The target is a DUF1937 domain-containing protein from the Parcubacteria group.

Target sequence: MNSQRLTTKSAGAEKSLFELALQAIKEIEVKKGSVIQFCGPISTGGFGNIDENIECISSTIQAAEKIGIPVFNQMAYERRMDLILENHTGYDYPLLEFFYKPILESGKIGALLFLPLWETSVGSKWEHDFAKSINIPVFYLEGPFIVEIRTIYEKIKSPS

Starting nanobody: QVQLVESGGGSVQPGGSLRLSCVVSGYTSSRAIIGWFRQVPGKGLEWVSGIARRSGSTYYADSVKGRFTISQDNAKNTVYLQMNSLKPEDTAMYYCAAIVKDDTTGLPTSYWGKGTQVTVSS

Computed backbone of the complex, before any changes:
Amino acid sequence: MNSQRLTTKSAGAEKSLFELALQAIKEIEVKKGSVIQFCGPISTGGFGNIDENIECISSTIQAAEKIGIPVFNQMAYERRMDLILENHTGYDYPLLEFFYKPILESGKIGALLFLPLWETSVGSKWEHDFAKSINIPVFYLEGPFIVEIRTIYEKIKSPS
Amino acid sequence: QVQLVESGGGSVQPGGSLRLSCVVSGYTSSRAIIGWFRQVPGKGLEWVSGIARRSGSTYYADSVKGRFTISQDNAKNTVYLQMNSLKPEDTAMYYCAAIVKDDTTGLPTSYWGKGTQVTVSS
């Protein structure tokens, strides 16, 4: 093992995020069918307001779930991640490295669907570039979202 | 319901400047982000810049940062894109888009203008 010990607080946060990622992977694995993840502004970008950004991505997730599409709902983990990182300053790169990266690398996410203006969000740009680097399909939403989401899902659920 | 009309495109020499305008009607200022996108024929859309109408937050693609400035005049419901130090690779059809949260569904919805051509050549 070549890792250096960081501060006790930093190491604890990284471990807690990874444990949440393992929990998320297990929840994804039990879903029936190919699972999608929505990406868009949360803490950065978008409307320039966290509550409005969260409202948009949460409503999009909820709409897809309502029509029976299996979704990884990362917003269900938001409060726990906020608590783990409550004293972290600067951009939350540990979130990307220890929560999102393991989930994407698990092979359990069938596609990423990007909300409008995802390009304004640091987190969404990272997810975009990483997903492309490991060949996870990416799609872009413009509206009307329900029709687009259903059409995209039919493309990705067609197993060989 | 939401309508966008772009203007201000044209032909200019490298190093020149243009100002694009986007007049927006039929939306509430509290829930809109206005963005500029561009497209070269046969290629995909490229996001260029955006402004959140309520907060005034501005966003730029790396390829235009420092050269382009987005601004708004709320009294006229107009968003501007000042493009300086133009390069041949900036040649494209420029589209204005509004991302508006649907009050009924809560979903973001995109509205697009018809575009205005920008050509940078000697």

All structures and effects described here are computed predictions that no measurement has verified.

The first mutant pairs S55->K with Y59->G. Binder S55 hydrogen-bonds to the backbone of target F47, while binder Y59 bonds to the backbone of target G45, G46 and G48 and lies against G45, G46 and T120. With both swaps applied, predicted binding is greatly reduced. No reliable pose emerges, possibly because the tyrosine's hold on this glycine-rich loop is gone.

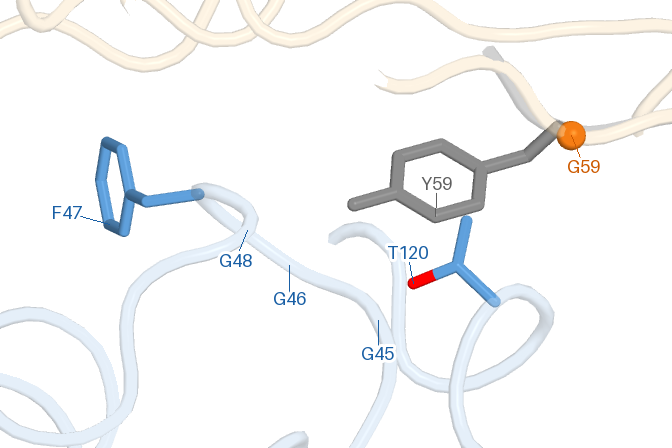
Y59->G overlaid on the earlier pose near target G45 to G48 and T120, with the old side chain gray, the new orange and target residues blue. Only one of the repeated predictions is pictured each time, with dashes for its possible hydrogen bonds; the description keeps to bonds found in a majority of the models.

Consider I33->L with Y59->S, which replaces the same tyrosine and an isoleucine resting on target G46, F47 and L117. Modelled binding is far worse. The binder cannot be placed with confidence, and either swap could be responsible.

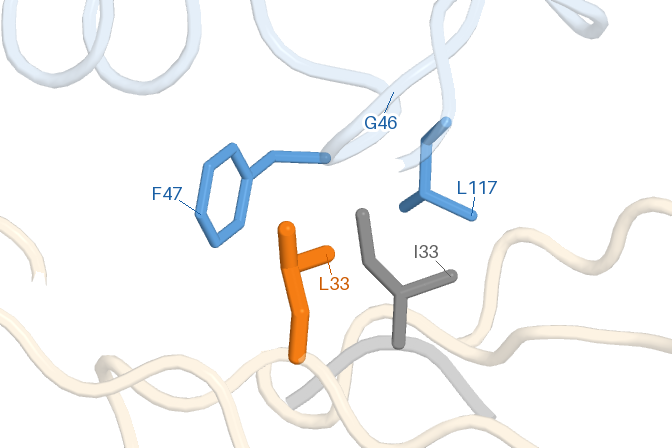
I33->L beside target G46, F47 and L117.

K101->L changes a CDR3 lysine that lies against target E55 and C56 and forms a salt bridge with E55. If edited this way, the binder is expected to bind more strongly. The leucine meets target F47, E52 and C56, suggesting that nonpolar contact is worth more here than the charge pair. This mutant becomes the working design.

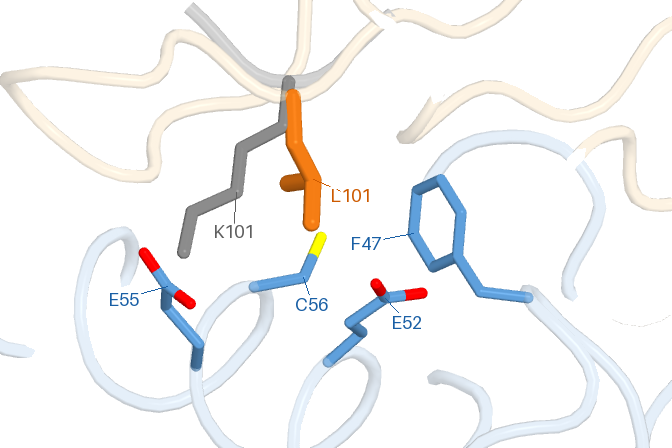
K101->L among target F47, E52, E55 and C56.

A32->L and L101->A alter a CDR1 alanine that grazes target F47 and the new leucine against F47, E52 and C56. With these applied, predicted binding is reduced. Both replacements only brush F47, so alanine is probably too short to fill the space at position 101.

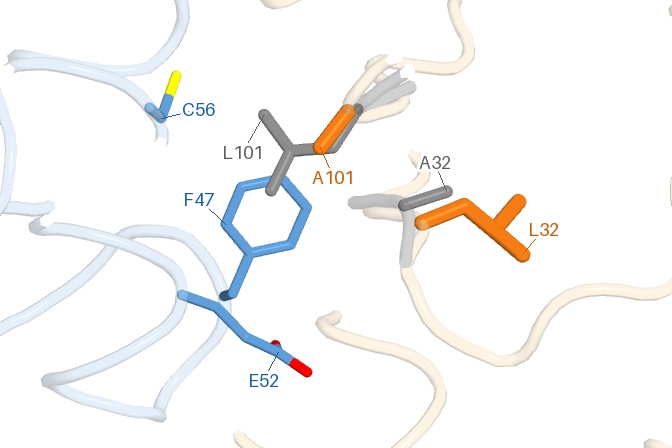
L101->A and A32->L with target F47, E52 and C56.

Consider S30->T in CDR1 and T109->Y in CDR3, where neither original residue keeps a steady contact with the target. The pair improves computed binding. The new residues make no lasting contact either, so the contacts do not explain the gain. Both swaps join the working design.

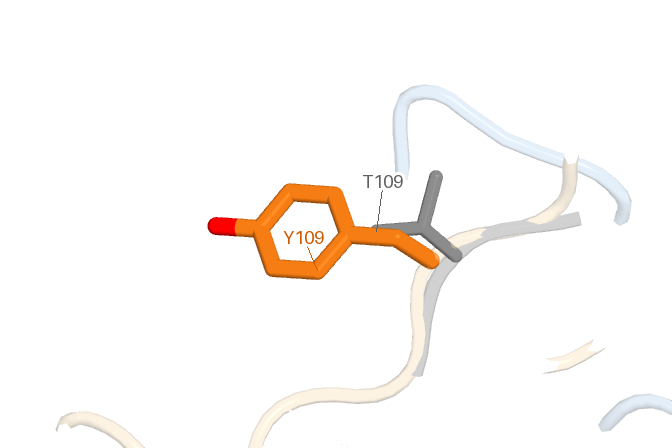
T109->Y, with no target residue near enough to draw.

I99->R and L101->A replace an isoleucine on target P116 and L117 and a leucine now touching target F47, E52, E55 and C56. If both are made, the binder is predicted to bind far less strongly. There is no dependable pose; adding charge at one nonpolar contact while shrinking another is a plausible cause.

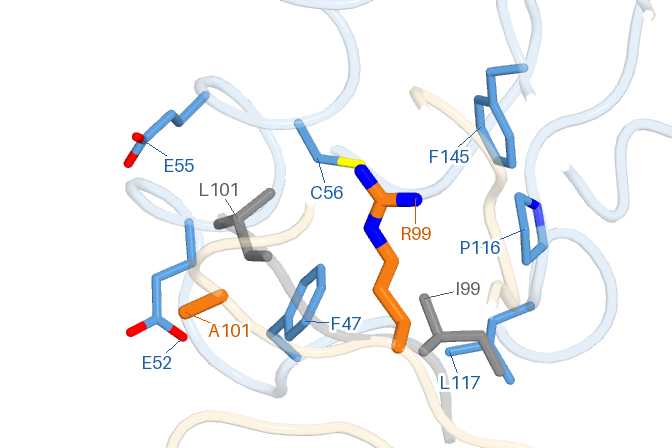
I99->R and L101->A overlaid on the earlier pose near target F47, C56, P116, L117 and F145.

A32->R and G106->L change residues with only faint contacts, the alanine to target F47 and the glycine to target E55, C56 and S59. With these swaps, modelled binding is reduced. Binder R32 still only grazes F47. The backbone of binder L106 bonds to target S59, but binder T105 loses its own backbone bond to that serine, and binder L101 leaves target E52. Replacing the flexible glycine may reshape CDR3.

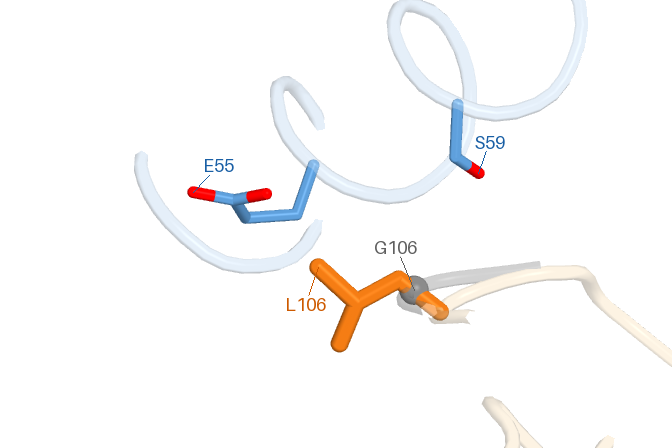
G106->L beside target E55 and S59.

Consider T105->S, at the residue whose backbone bonds to target S59. It leaves predicted binding about the same. The bond persists, presumably because it does not need threonine's methyl group. The working design keeps T105.

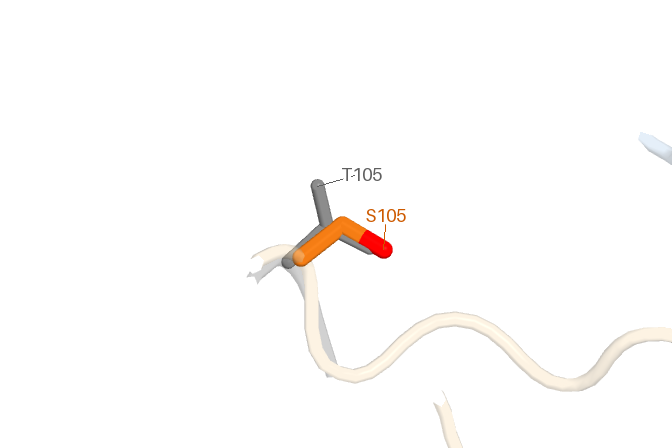
T105->S, with no target residue close enough to be shown.

R31->Q and D102->V remove an arginine that leans on target E52 and salt-bridges to target E55, and an aspartate that skims E55. If so edited, the binder is expected to bind much less strongly. No clear pose results. Losing a positive charge beside the glutamates is a likely cause, though the valine may contribute.

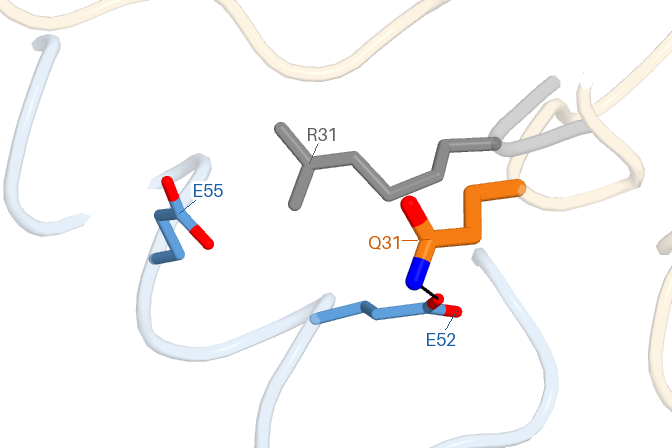
R31->Q beside target E52 and E55.

L101->S changes only the leucine lying against target F47, E52, E55 and C56. With it applied, computed binding falls sharply, and the binder's placement becomes uncertain. As lysine also supports a pose and both alanine mutants fare poorly, this position seems to need hydrocarbon reach that a small polar serine lacks.

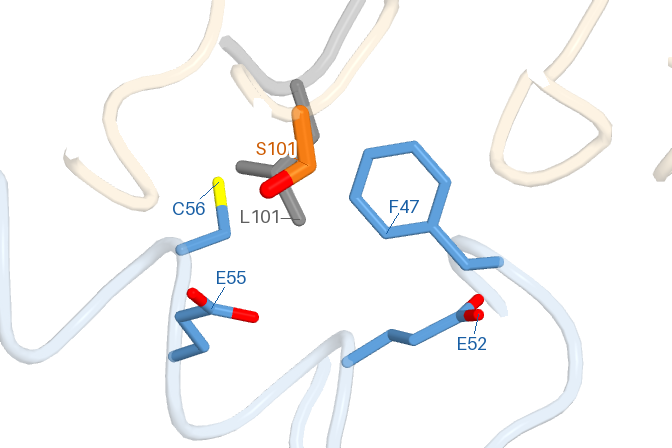
L101->S among target F47, E52, E55 and C56.

Consider A32->V and S57->N, at residues that lightly touch target F47 and G48, respectively. Predicted binding hardly changes. The new side chains make the same glancing contacts, which suggests that both sit at the margin of the interface. Neither swap is kept.

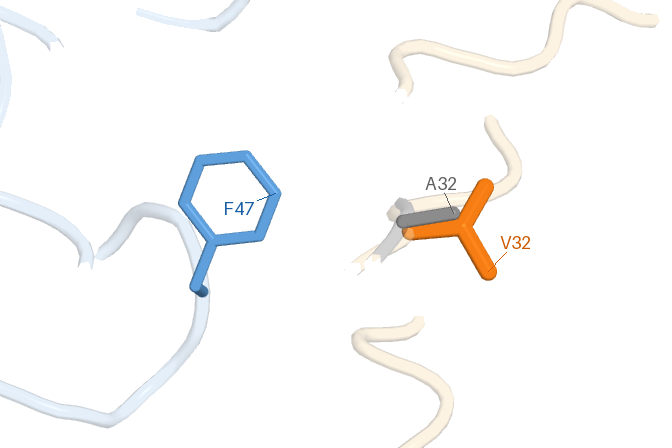
A32->V beside target F47.

Y59->L and I99->A replace the tyrosine on the target's glycine-rich loop and T120, and the isoleucine on target P116 and L117. If it carries both, the binder is predicted to bind far more weakly. No trustworthy pose is found. Leucine's side chain cannot hydrogen-bond and alanine covers little surface, so both losses may matter.

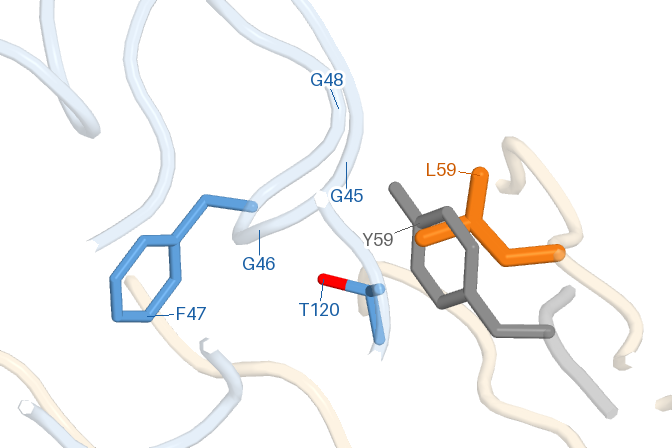
Y59->L with target G45 to G48 and T120.

S55->E and Y59->E change the CDR2 residues that hydrogen-bond to the backbone of the target's G45 to G48 loop. With both applied, modelled binding is reduced. The glutamate at binder position 55 just reaches target F47 and N49, and the one at 59 skims target G45. Target F47 also loses contact with binder A52 and gains it with binder I99. The missing hydrogen bonds and aromatic ring probably account for the decline.

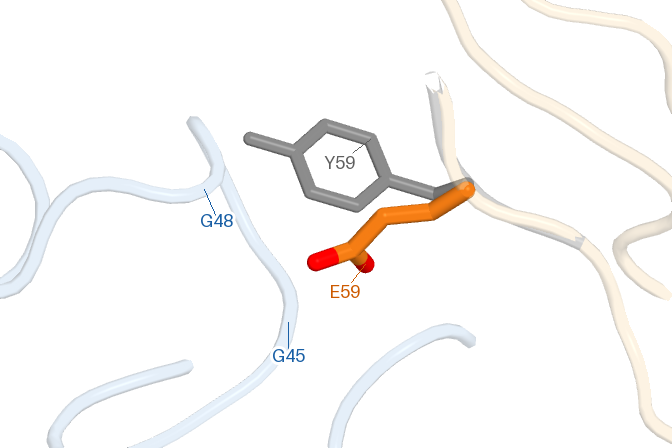
Y59->E near target G45 and G48, with the old binder overlaid on the new pose.

Consider Y59->T with L107->V, which shortens both the loop-binding tyrosine and a CDR3 leucine resting on target S59 and A63. Predicted binding worsens greatly, and no convincing pose remains. The shorter side chains may fail to reach their partners.

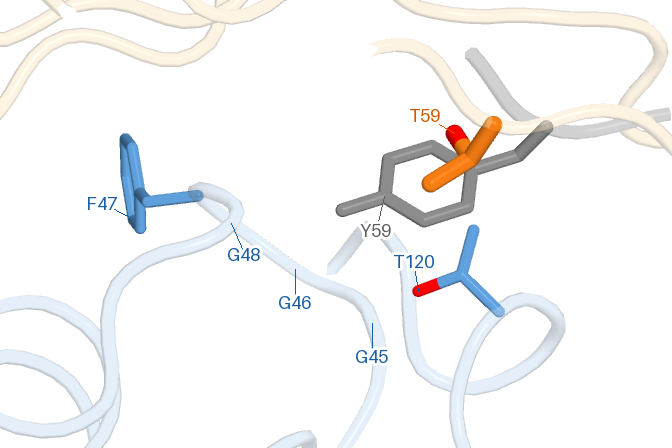
Y59->T with target G45 to G48 and T120.

I33->G and S110->L replace the isoleucine on target G46, F47 and L117 and a serine bonded to the backbone of target E142. If edited this way, the binder is expected to bind less strongly. The glycine scarcely meets F47, the leucine rests on E142 without the hydrogen bond, and binder T105 loses its bond to target S59. Lost packing and lost hydrogen bonding could each contribute.

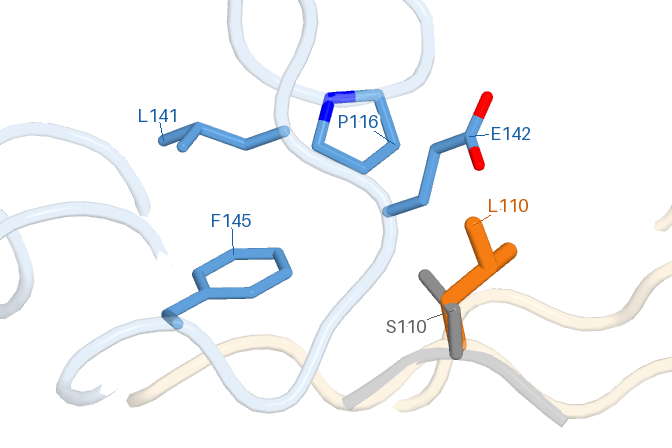
S110->L among target P116, L141, E142 and F145.

I33->V and I99->V each trim a carbon from an isoleucine, the first touching target G46, F47 and L117 and the second target P116 and L117. With both applied, predicted binding is greatly enhanced. V33 keeps F47 and L117, and V99 keeps both its partners. Elsewhere, binder F37 now meets target E119, binder P108 meets target P116, and binder S110 gains a backbone-to-backbone bond with target E142. Slightly smaller branched side chains may let the surfaces settle closer, though neither swap is tested alone. Both enter the working design.

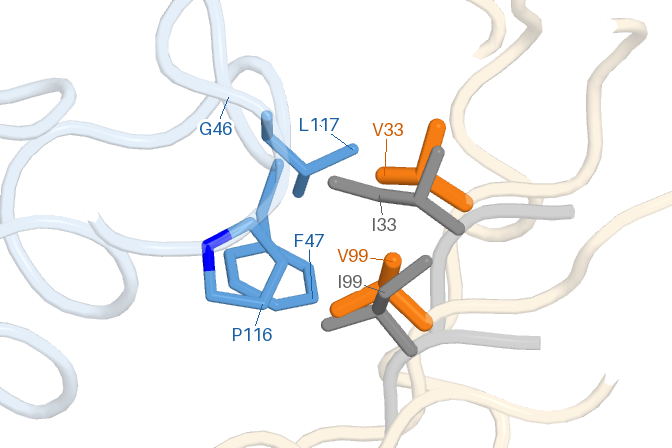
I33->V and I99->V with target G46, F47, P116 and L117.

Consider R31->L and L107->Q, which replace the arginine at target E52 and E55 and the leucine now lying on target S59 and T60. Computed binding is far worse, with no reliable pose. Removing the salt bridge and making a nonpolar contact polar are both plausible causes.

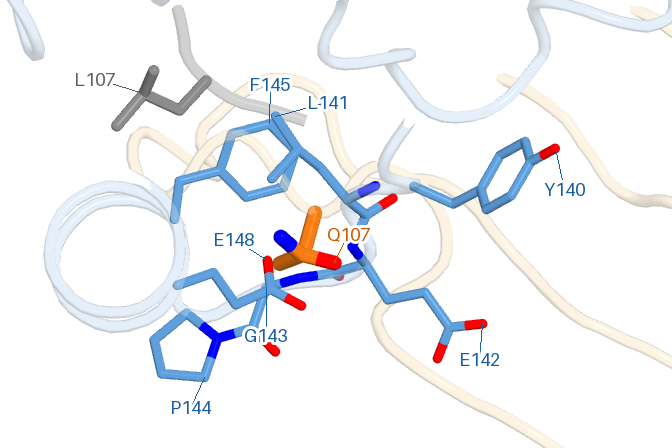
L107->Q overlaid on the earlier pose near target Y140 to F145 and E148.

The best design overall carries S30->T, I33->V, I99->V, K101->L and T109->Y. It is predicted to bind far better than the starting nanobody, with a confidently modelled interface.

Final sequence: QVQLVESGGGSVQPGGSLRLSCVVSGYTSTRAVIGWFRQVPGKGLEWVSGIARRSGSTYYADSVKGRFTISQDNAKNTVYLQMNSLKPEDTAMYYCAAVVLDDTTGLPYSYWGKGTQVTVSS

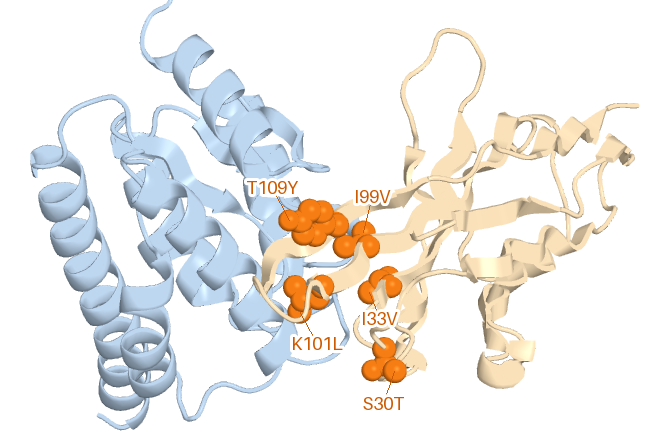
The final complex, with the target pale blue, the binder pale orange and side chains that differ from the start as orange spheres.

Against this target, the predictions favor closely fitted nonpolar side chains. Leucine at binder position 101 covers target F47, E52 and C56, and valines at binder 33 and 99 together suit the surface formed by target F47, P116 and L117. Binder L107 and P108 extend the contact to target S59, T60 and F145, while framework F37, W47 and W112 lie along target E119, T120 and E142. The predictions also favor binder T30 and Y109 as a pair, for reasons the contacts leave open.

The favored polar contacts come from binder Y59 and S55 on the backbone of the target's glycine-rich loop, from binder R31 and R54 opposite target E55 and E52, and from the backbones of binder T105 and S110 at target S59 and E142. Every mutant lacking Y59 or R31 is predicted to bind worse, although each carries a second swap. The clearest thing to avoid is a small residue at binder 101, serine in particular. Paired swaps also argue against glycine or leucine at 33, arginine or alanine at 99, charge at 55, and replacing G106 or L107.